Editing a nanobody against a PqqD family chaperone

The target, a lasso peptide biosynthesis PqqD family chaperone from Amycolatopsis: MSFVFRKHVSLAETEFGAVLLDQRSGRYWEMNPTAALIVRALEAGETPERTAEIVAGKFAVDRDRSLADVSNIIGKIAAAGLLS

The starting nanobody: QVQLQESGGGLVQAGGSLRLSCAASERTSSIYRMGWFRQAPGREREFLAQIRWSGGTTYYAESVKDRTTISRDNAKNTVYLEMNNLNADDTGIYFCAADSFISFSSPEEFDYWGQGTQVTVSS

In silico complex, binder last:
């Protein structure tokens, strides 16, 4: 699965994470630092598996748990209709 | 899946204070925010306060902000609610709520909810 946001979706950094904004609806989602890291890595073209390795190293969480977190976050963003 | 366990409810005298706690069964790195709501019989659930886990920024409902404090203990993944000068209108079920990783920024759109703890204010 390719992780690509729709044209009207923007990602903006915040002091403690990031925000995804759907510019057509005006709806937005706020992300903590872990989620922001995951989304930035996926947007940069990293695989879910490589993203999980990055998260595991940064937040001292085992790889399998990090992969579950990555998969969950992808699912939430997809369910919100934000991906192409 | 975040599980939330509230404690500290019960009978409180009018003019007194409550202090509730809620522990989250999740890693600190997974938590985005935690908050408190309440619901009186026959009424809609009412937002009281929330705290953003990163940075500790707090936000309060205007109706209670003068007498309410939300706080957290990161080491225990626990959020607290203190409310002073209670009256009968404060009687209800108090709910802990949380979002992990990603949340819609509306106060009423939390993903995970505790079962609630009863607070009853008597004279």
């Amino acid at each position: 699965m390719s992780f690509v946001f729709r044209k009207h979706v923007s990602l903006a950094e915040t002091e403690f994470g990031a925000v995804l904004l759907d510019q057509r609806s005006g709806r937005y989602w706020e992300m903590n630092p872990t989620a922001a890291l995951i989304v930035r890595a996926l947007e940069a073209g990293e695989t879910p598996e490589r993203t999980a390795e990055i998260v595991a190293g940064k937040f001292a969480v085992d790889r399998d748990r990090s992969l579950a977190d990555v998969s969950n976050i992808i699912g939430k963003i997809a369910a919100a209709g934000l991906l192409s | 899946q975040v599980q939330l366990q509230e404690s500290g409810g019960g009978l409180v005298q009018a003019g007194g204070s409550l202090r509730l706690s809620c522990a989250a069964s999740e890693r600190t790195s997974s938590i985005y925010r935690m908050g408190w709501f309440r619901q009186a019989p026959g009424r809609e659930r009412e937002f009281l306060a929330q705290i953003r886990w990163s940075g500790g920024t707090t936000y309060y409902a205007e109706s209670v902000k003068d007498r309410t404090t939300i706080s957290r203990d990161n080491a225990k993944n626990t959020v607290y609610l203190e409310m002073n000068n209670l009256n009968a209108d404060d009687t209800g079920i108090y709910f802990c709520a949380a979002d992990s990783f990603i949340s819609f920024s509306s106060p009423e759109e939390f993903d995970y909810w505790g079962q609630g703890t009863q607070v009853t204010v008597s004279s």

The site spans a target strand (Tyr28 to Met31), the loop residue Asn32, and helical surfaces bearing Thr34, Ala35, Arg65, Asp69, Ile73, Lys76 and Ile77. The binder meets it mainly through its CDR1 and CDR3 loops. Numbering is sequential along each chain, with no antibody scheme.

All structures and binding outcomes here are computational estimates, and none has been measured. Each candidate edits the reference, the best binder so far, and is compared with it.

Q: In CDR3, Phe104 rests against target Arg27. What does Phe104→Arg do?

A: Predicted affinity rises, and this becomes the reference. Arg104 packs on target Trp29, perhaps favorably enough to offset the like charge of target Arg27 nearby.

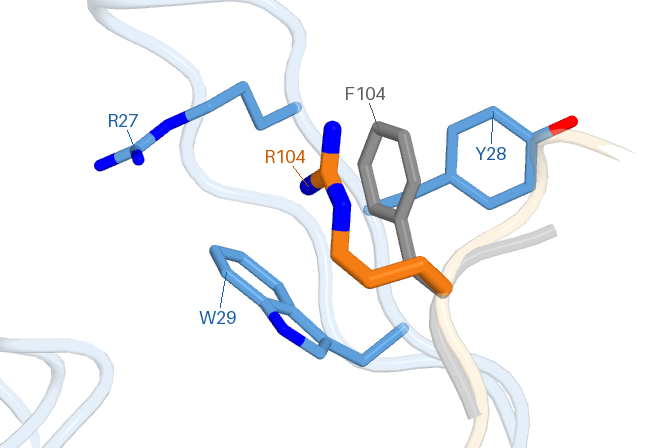
Phe104→Arg by target Arg27, Tyr28 and Trp29, with the old side chain gray, the new one orange and target residues blue. These views use one predicted model apiece and draw its polar contacts as dashes; the text follows the consensus of the predictions, so the two can differ.

Q: Arg104 now lies against target Trp29. How does Arg104→Trp fare?

A: It underperforms badly in silico. Trp104 touches target Arg27 and Trp29, so contacts alone do not explain the loss. A flexible, polar chain may suit this spot better than either aromatic ring.

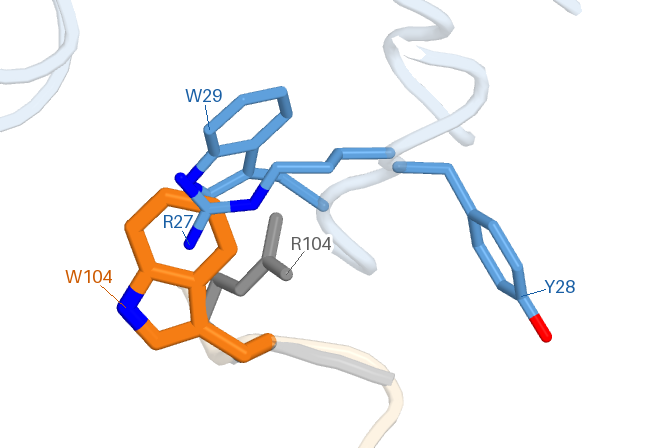
Arg104→Trp by target Arg27, Tyr28 and Trp29.

Q: Ile102 in CDR3 sits against target Trp29, Met31 and Ile77. What follows from Ile102→Ser?

A: Predicted affinity falls sharply, and no reliable pose emerges. Small, polar serine probably cannot cover this hydrophobic patch.

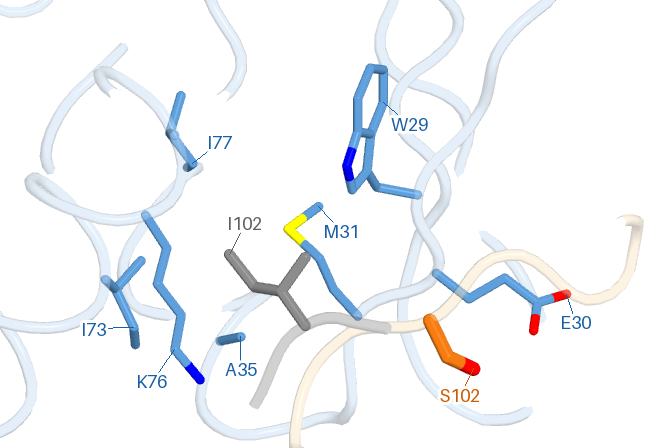
Ile102→Ser, overlaid on the reference pose, near target Trp29, Met31 and Ile77.

Q: Arg52 in CDR2 has no steady partner. In CDR3, Phe101 packs on target Thr34, Ala35, Asp69 and Ile73, and the backbones of Phe101 and Ser103 hydrogen-bond to those of target Asn32 and Glu30, respectively. What about Arg52→Tyr/Phe101→Met/Ser103→Gly?

A: The predicted effect is strongly negative, leaving the binder's placement uncertain. Losing the ring or loosening the backbone could be responsible, but the edits cannot be separated.

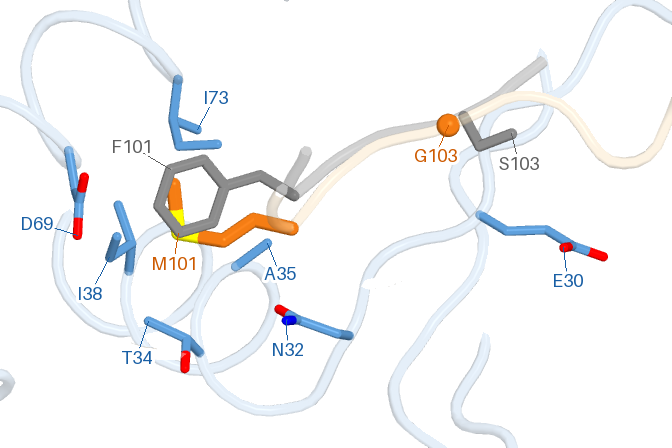
Phe101→Met/Ser103→Gly near target Glu30, Asn32, Thr34 and Ile73.

Q: Ser105 in CDR3 touches and hydrogen-bonds to target Tyr28. What does Ser105→Gly change?

A: The candidate is predicted to bind better and becomes the reference. Gly105 only grazes target Glu30, so contacts do not account for the gain. Glycine may let the loop settle more comfortably.

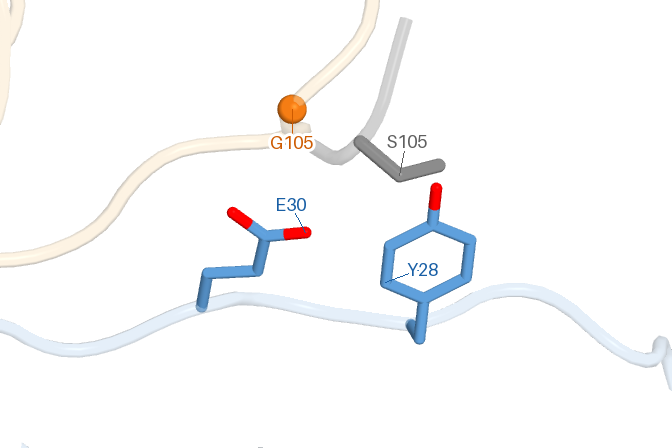
Ser105→Gly beside target Tyr28 and Glu30.

Q: In CDR1, Ser29 hydrogen-bonds to the backbone at target Asn32 and Thr34, and Ile31 has a backbone hydrogen bond with Asn32. Ile102 covers the hydrophobic patch. How does Ser29→Phe/Ile31→Leu/Ile102→Tyr compare?

A: It is predicted to destabilize the complex greatly. The pose shifts: Phe29 finds no steady partner, and Tyr102 leaves the patch for target Glu30. Leu31 adds packing on target Pro33 and Phe59, but binder Arg27 loses its salt bridge to target Asp69. The added bulk probably displaces the loops, though no single edit can be blamed.

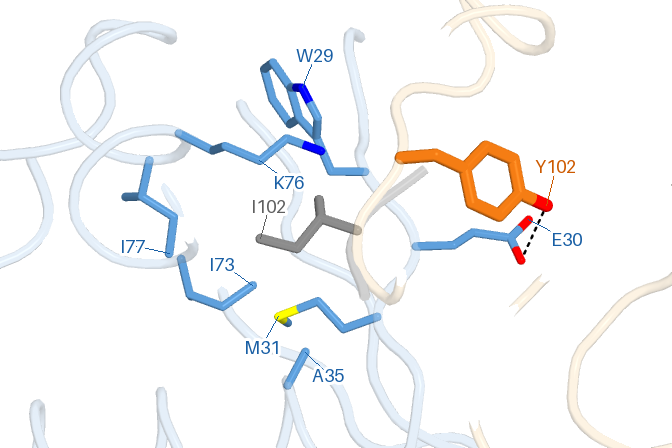
Ile102→Tyr near target Trp29, Glu30, Met31 and Ile77.

Q: Ile31 and Phe101 both bond to target Asn32, Phe101 also packs on the helices, and Arg104 now just brushes target Tyr28 and Trp29. What comes of Ile31→Phe/Phe101→Ser/Arg104→Trp?

A: This is predicted to bind far worse, with no dependable pose. Trp104 was already costly alone, and removing the ring at 101 plausibly adds to the damage.

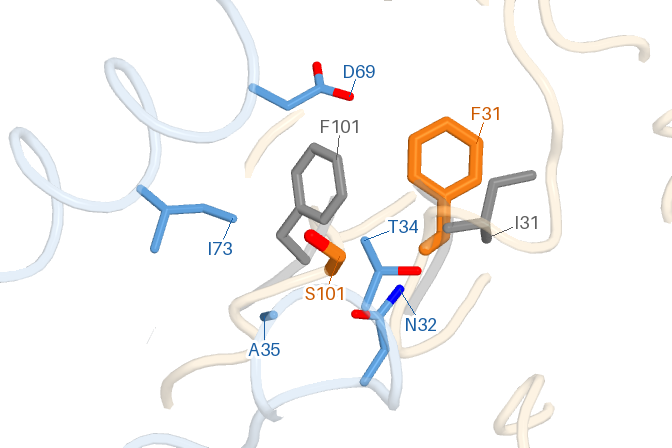
Ile31→Phe/Phe101→Ser, overlaid on the reference pose, near target Asn32, Thr34 and Ile73.

Q: Tyr32 in CDR1 hydrogen-bonds to target Glu30 and lies against Glu30, Met31 and Asn32. What is the effect of Tyr32→Thr?

A: Predicted affinity falls. Thr32 reaches only target Asn32. New backbone hydrogen bonds, from binder Ser30 to target Asn32 and binder Gly105 to target Tyr28, apparently do not repay the lost tyrosine contacts.

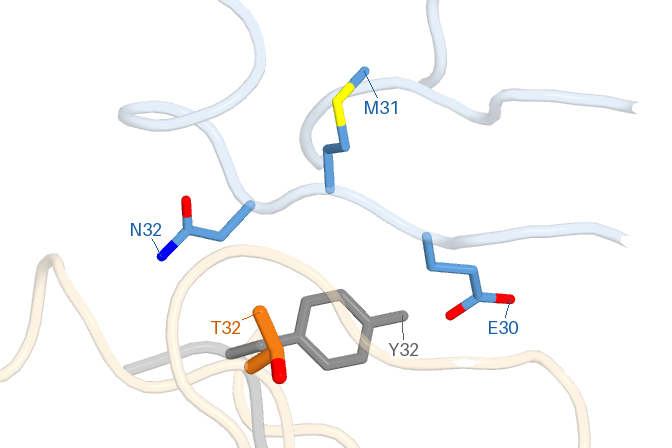
Tyr32→Thr beside target Glu30, Met31 and Asn32.

Q: The reference still has Tyr32 against target Glu30, Met31 and Asn32. In CDR3, Ser100 and Ser103 have backbone hydrogen bonds with target Lys76 and Glu30, respectively. How does Tyr32→Thr/Ser100→Tyr/Ser103→Ala do?

A: It outperforms the reference in silico, and all three edits carry forward. Tyr100 and Ala103 keep their bonds, the contact changes seen with Thr32 recur, and Gly105 bonds further to target Tyr28. Since Thr32 alone hurt, the gain presumably comes from one or both CDR3 edits, or their interplay with it, perhaps through better seating along the strand.

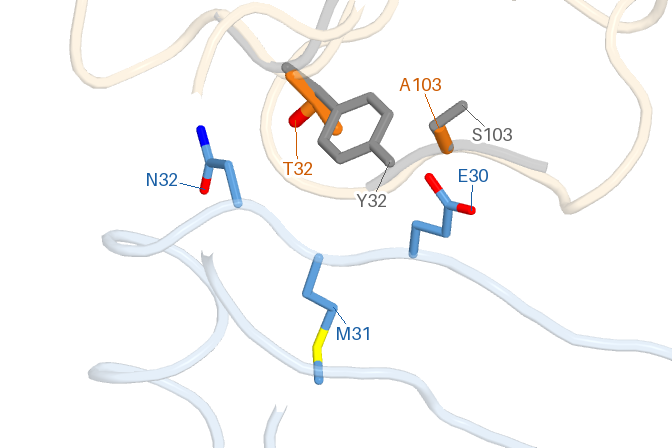
Tyr32→Thr/Ser103→Ala beside target Glu30, Met31 and Asn32.

Q: Thr28 in CDR1 makes no lasting target contact. What does Thr28→Ser do?

A: Predicted affinity is essentially unchanged, and the reference stays. Ser28 also lacks a partner, which likely explains the indifference, although binder Arg27 stops packing on target Arg65.

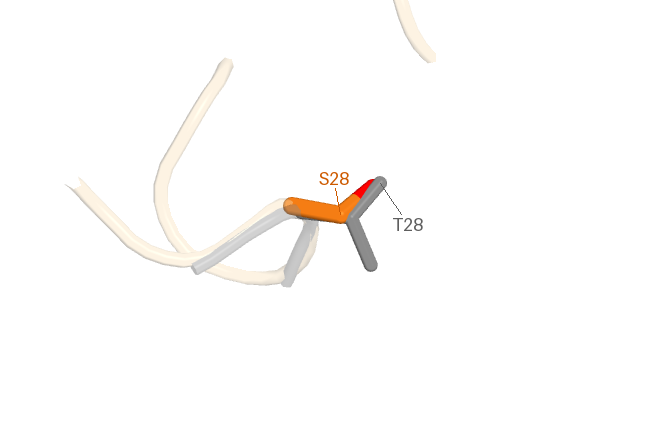
Thr28→Ser, with no target residue close enough to draw.

Q: Ala103 pairs its backbone with that of target Glu30. What happens with Ala103→Phe?

A: The predicted effect is about neutral, so Ala103 stays. Phe103 keeps the pairing and leans on Glu30. Binder Ile102 and Ser106 gain contact with target Lys76 and Tyr28, respectively, while binder Phe101 loses target Ala35. The backbone seems to matter more here than extra packing.

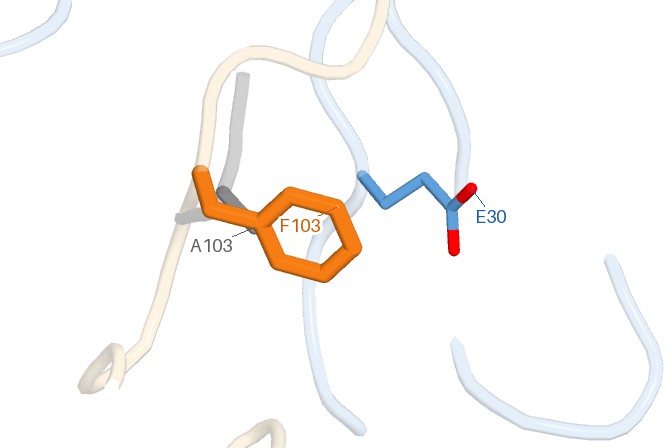
Ala103→Phe beside target Glu30.

Q: Ile102 now packs on target Trp29 and Ile77. How does Ile102→Tyr fare by itself?

A: The candidate is predicted to bind much worse, and its pose is unresolved. Together with the serine result, this suggests the patch needs a medium-sized, nonpolar side chain.

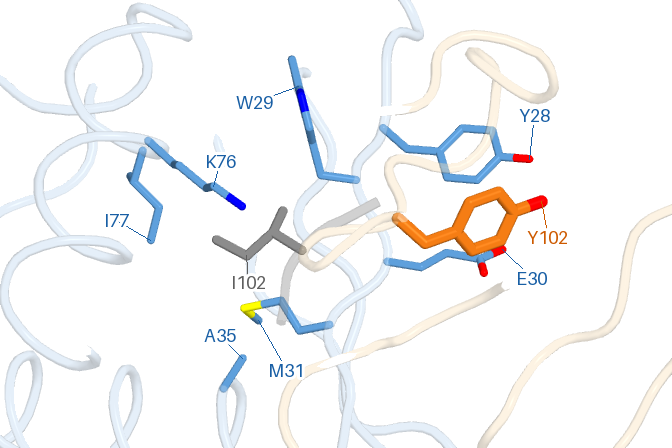
Ile102→Tyr, overlaid on the reference pose, near target Trp29, Met31 and Ile77.

Q: Ser30 in CDR1, Tyr100 and Ala103 have backbone hydrogen bonds with target Asn32, Lys76 and Glu30, respectively. What results from Ser30→Ala/Tyr100→Gln/Ala103→Lys?

A: It underperforms in silico. Those bonds survive, but Lys103 forms no salt bridge with target Glu30. Binder Glu26 loses its salt bridge to target Arg65, binder Arg27 and Phe101 slip off target Val61 and Ala35, and binder Arg104 nears the like-charged target Arg27. These shifts may explain the decline without singling out an edit.

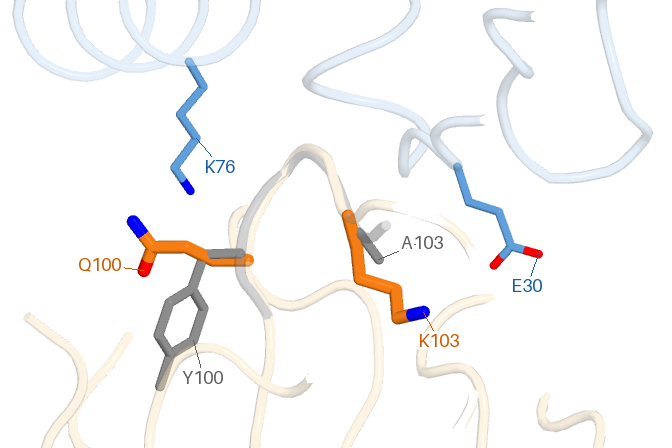
Tyr100→Gln/Ala103→Lys near target Lys76 and Glu30.

Q: In CDR3, Tyr100 bonds to target Lys76, Phe101 packs on the target helices, and Phe110 has no steady partner. What about Tyr100→Thr/Phe101→Ser/Phe110→Tyr?

A: Predicted affinity falls steeply, and no trustworthy pose is found. Losing the Phe101 ring is a plausible cause, though it again comes with other edits.

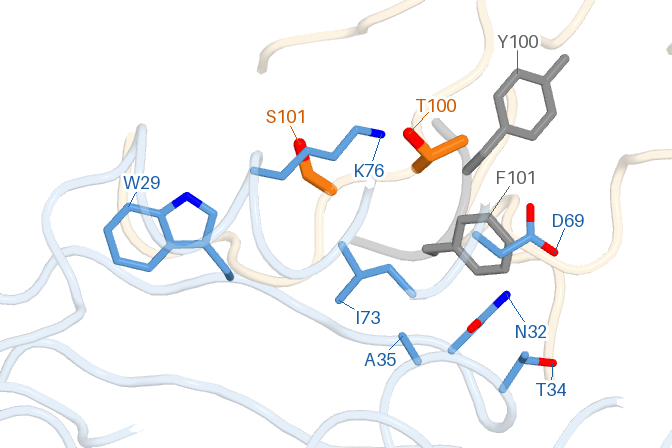
Tyr100→Thr/Phe101→Ser, overlaid on the reference pose, near target Thr34, Ile73 and Lys76.

Q: Phe101 contacts target Thr34, Ala35, Asp69 and Ile73, and pairs its backbone with Asn32. What does Phe101→Asp do?

A: The edit is predicted to destabilize the complex severely. Asp101 keeps the backbone bond but packs only on target Ile73, and its charge sits near target Asp69. Lost packing and repulsion probably both contribute.

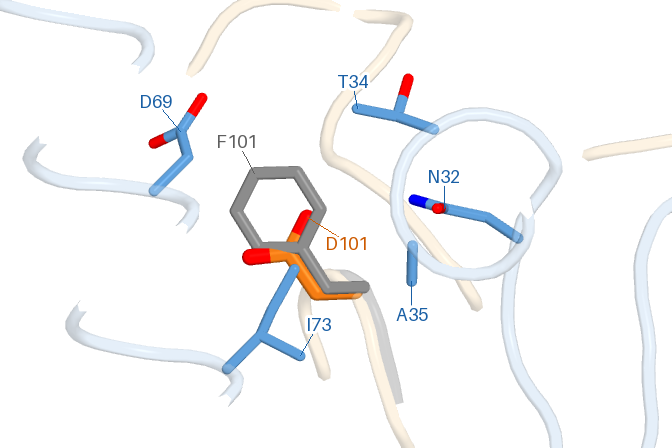
Phe101→Asp among target Asn32, Thr34, Ala35, Asp69 and Ile73.

Q: Ser29 has backbone hydrogen bonds with target Asn32 and Thr34, Ser30 with Asn32, and Ala103 with Glu30. How does Ser29→Gly/Ser30→Thr/Ala103→Leu compare?

A: The predicted effect is heavily negative, with no convincing pose. Since position 103 accepted phenylalanine, disturbance of CDR1 is the likelier cause, but that remains an inference.

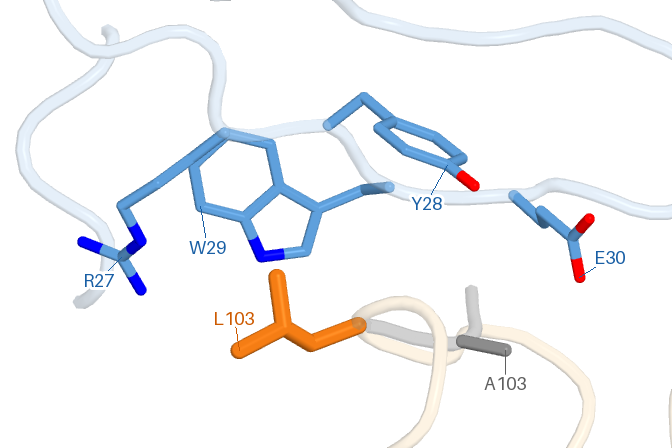
Ala103→Leu near target Arg27, Tyr28, Trp29 and Glu30.

The best design carries Tyr32→Thr/Ser100→Tyr/Ser103→Ala/Phe104→Arg/Ser105→Gly. It has a confidently modelled interface and is predicted to bind far better than the start.

Its sequence: QVQLQESGGGLVQAGGSLRLSCAASERTSSITRMGWFRQAPGREREFLAQIRWSGGTTYYAESVKDRTTISRDNAKNTVYLEMNNLNADDTGIYFCAADYFIARGSPEEFDYWGQGTQVTVSS

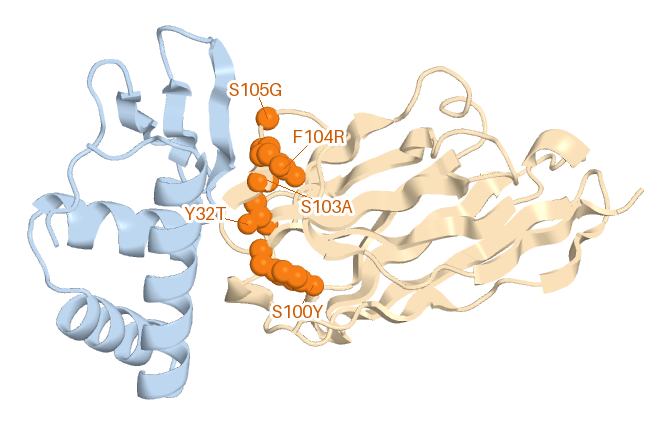
The final complex, with the target pale blue, the binder pale orange and side chains that differ from the start as orange spheres.

Against this target, the predictions favor a CDR3 with a hydrophobic center and a backbone paired with target Tyr28, Glu30 and Asn32. Binder position 101 wants a nonpolar ring against target Ala35 and Ile73, and 102 wants an isoleucine-like chain against target Trp29 and Ile77. Arginine is preferred at 104 and glycine at 105. Position 103 accepts alanine or phenylalanine, while Tyr100 and Thr32 are supported only in combination with Ala103.

Around that center, the favored model keeps binder Ser29, Ser30 and Ile31 hydrogen-bonded to target Asn32. Salt bridges join binder Glu26, Arg27 and Arg52 to target Arg65, Asp69 and Glu30, respectively, although none was tested alone. The predictions argue against aspartate at 101, serine or tyrosine at 102, tryptophan at 104, and threonine at 32 by itself. Every candidate that replaced Ser29 or Ile31 also fared poorly in silico, always alongside other edits, so those positions call for caution.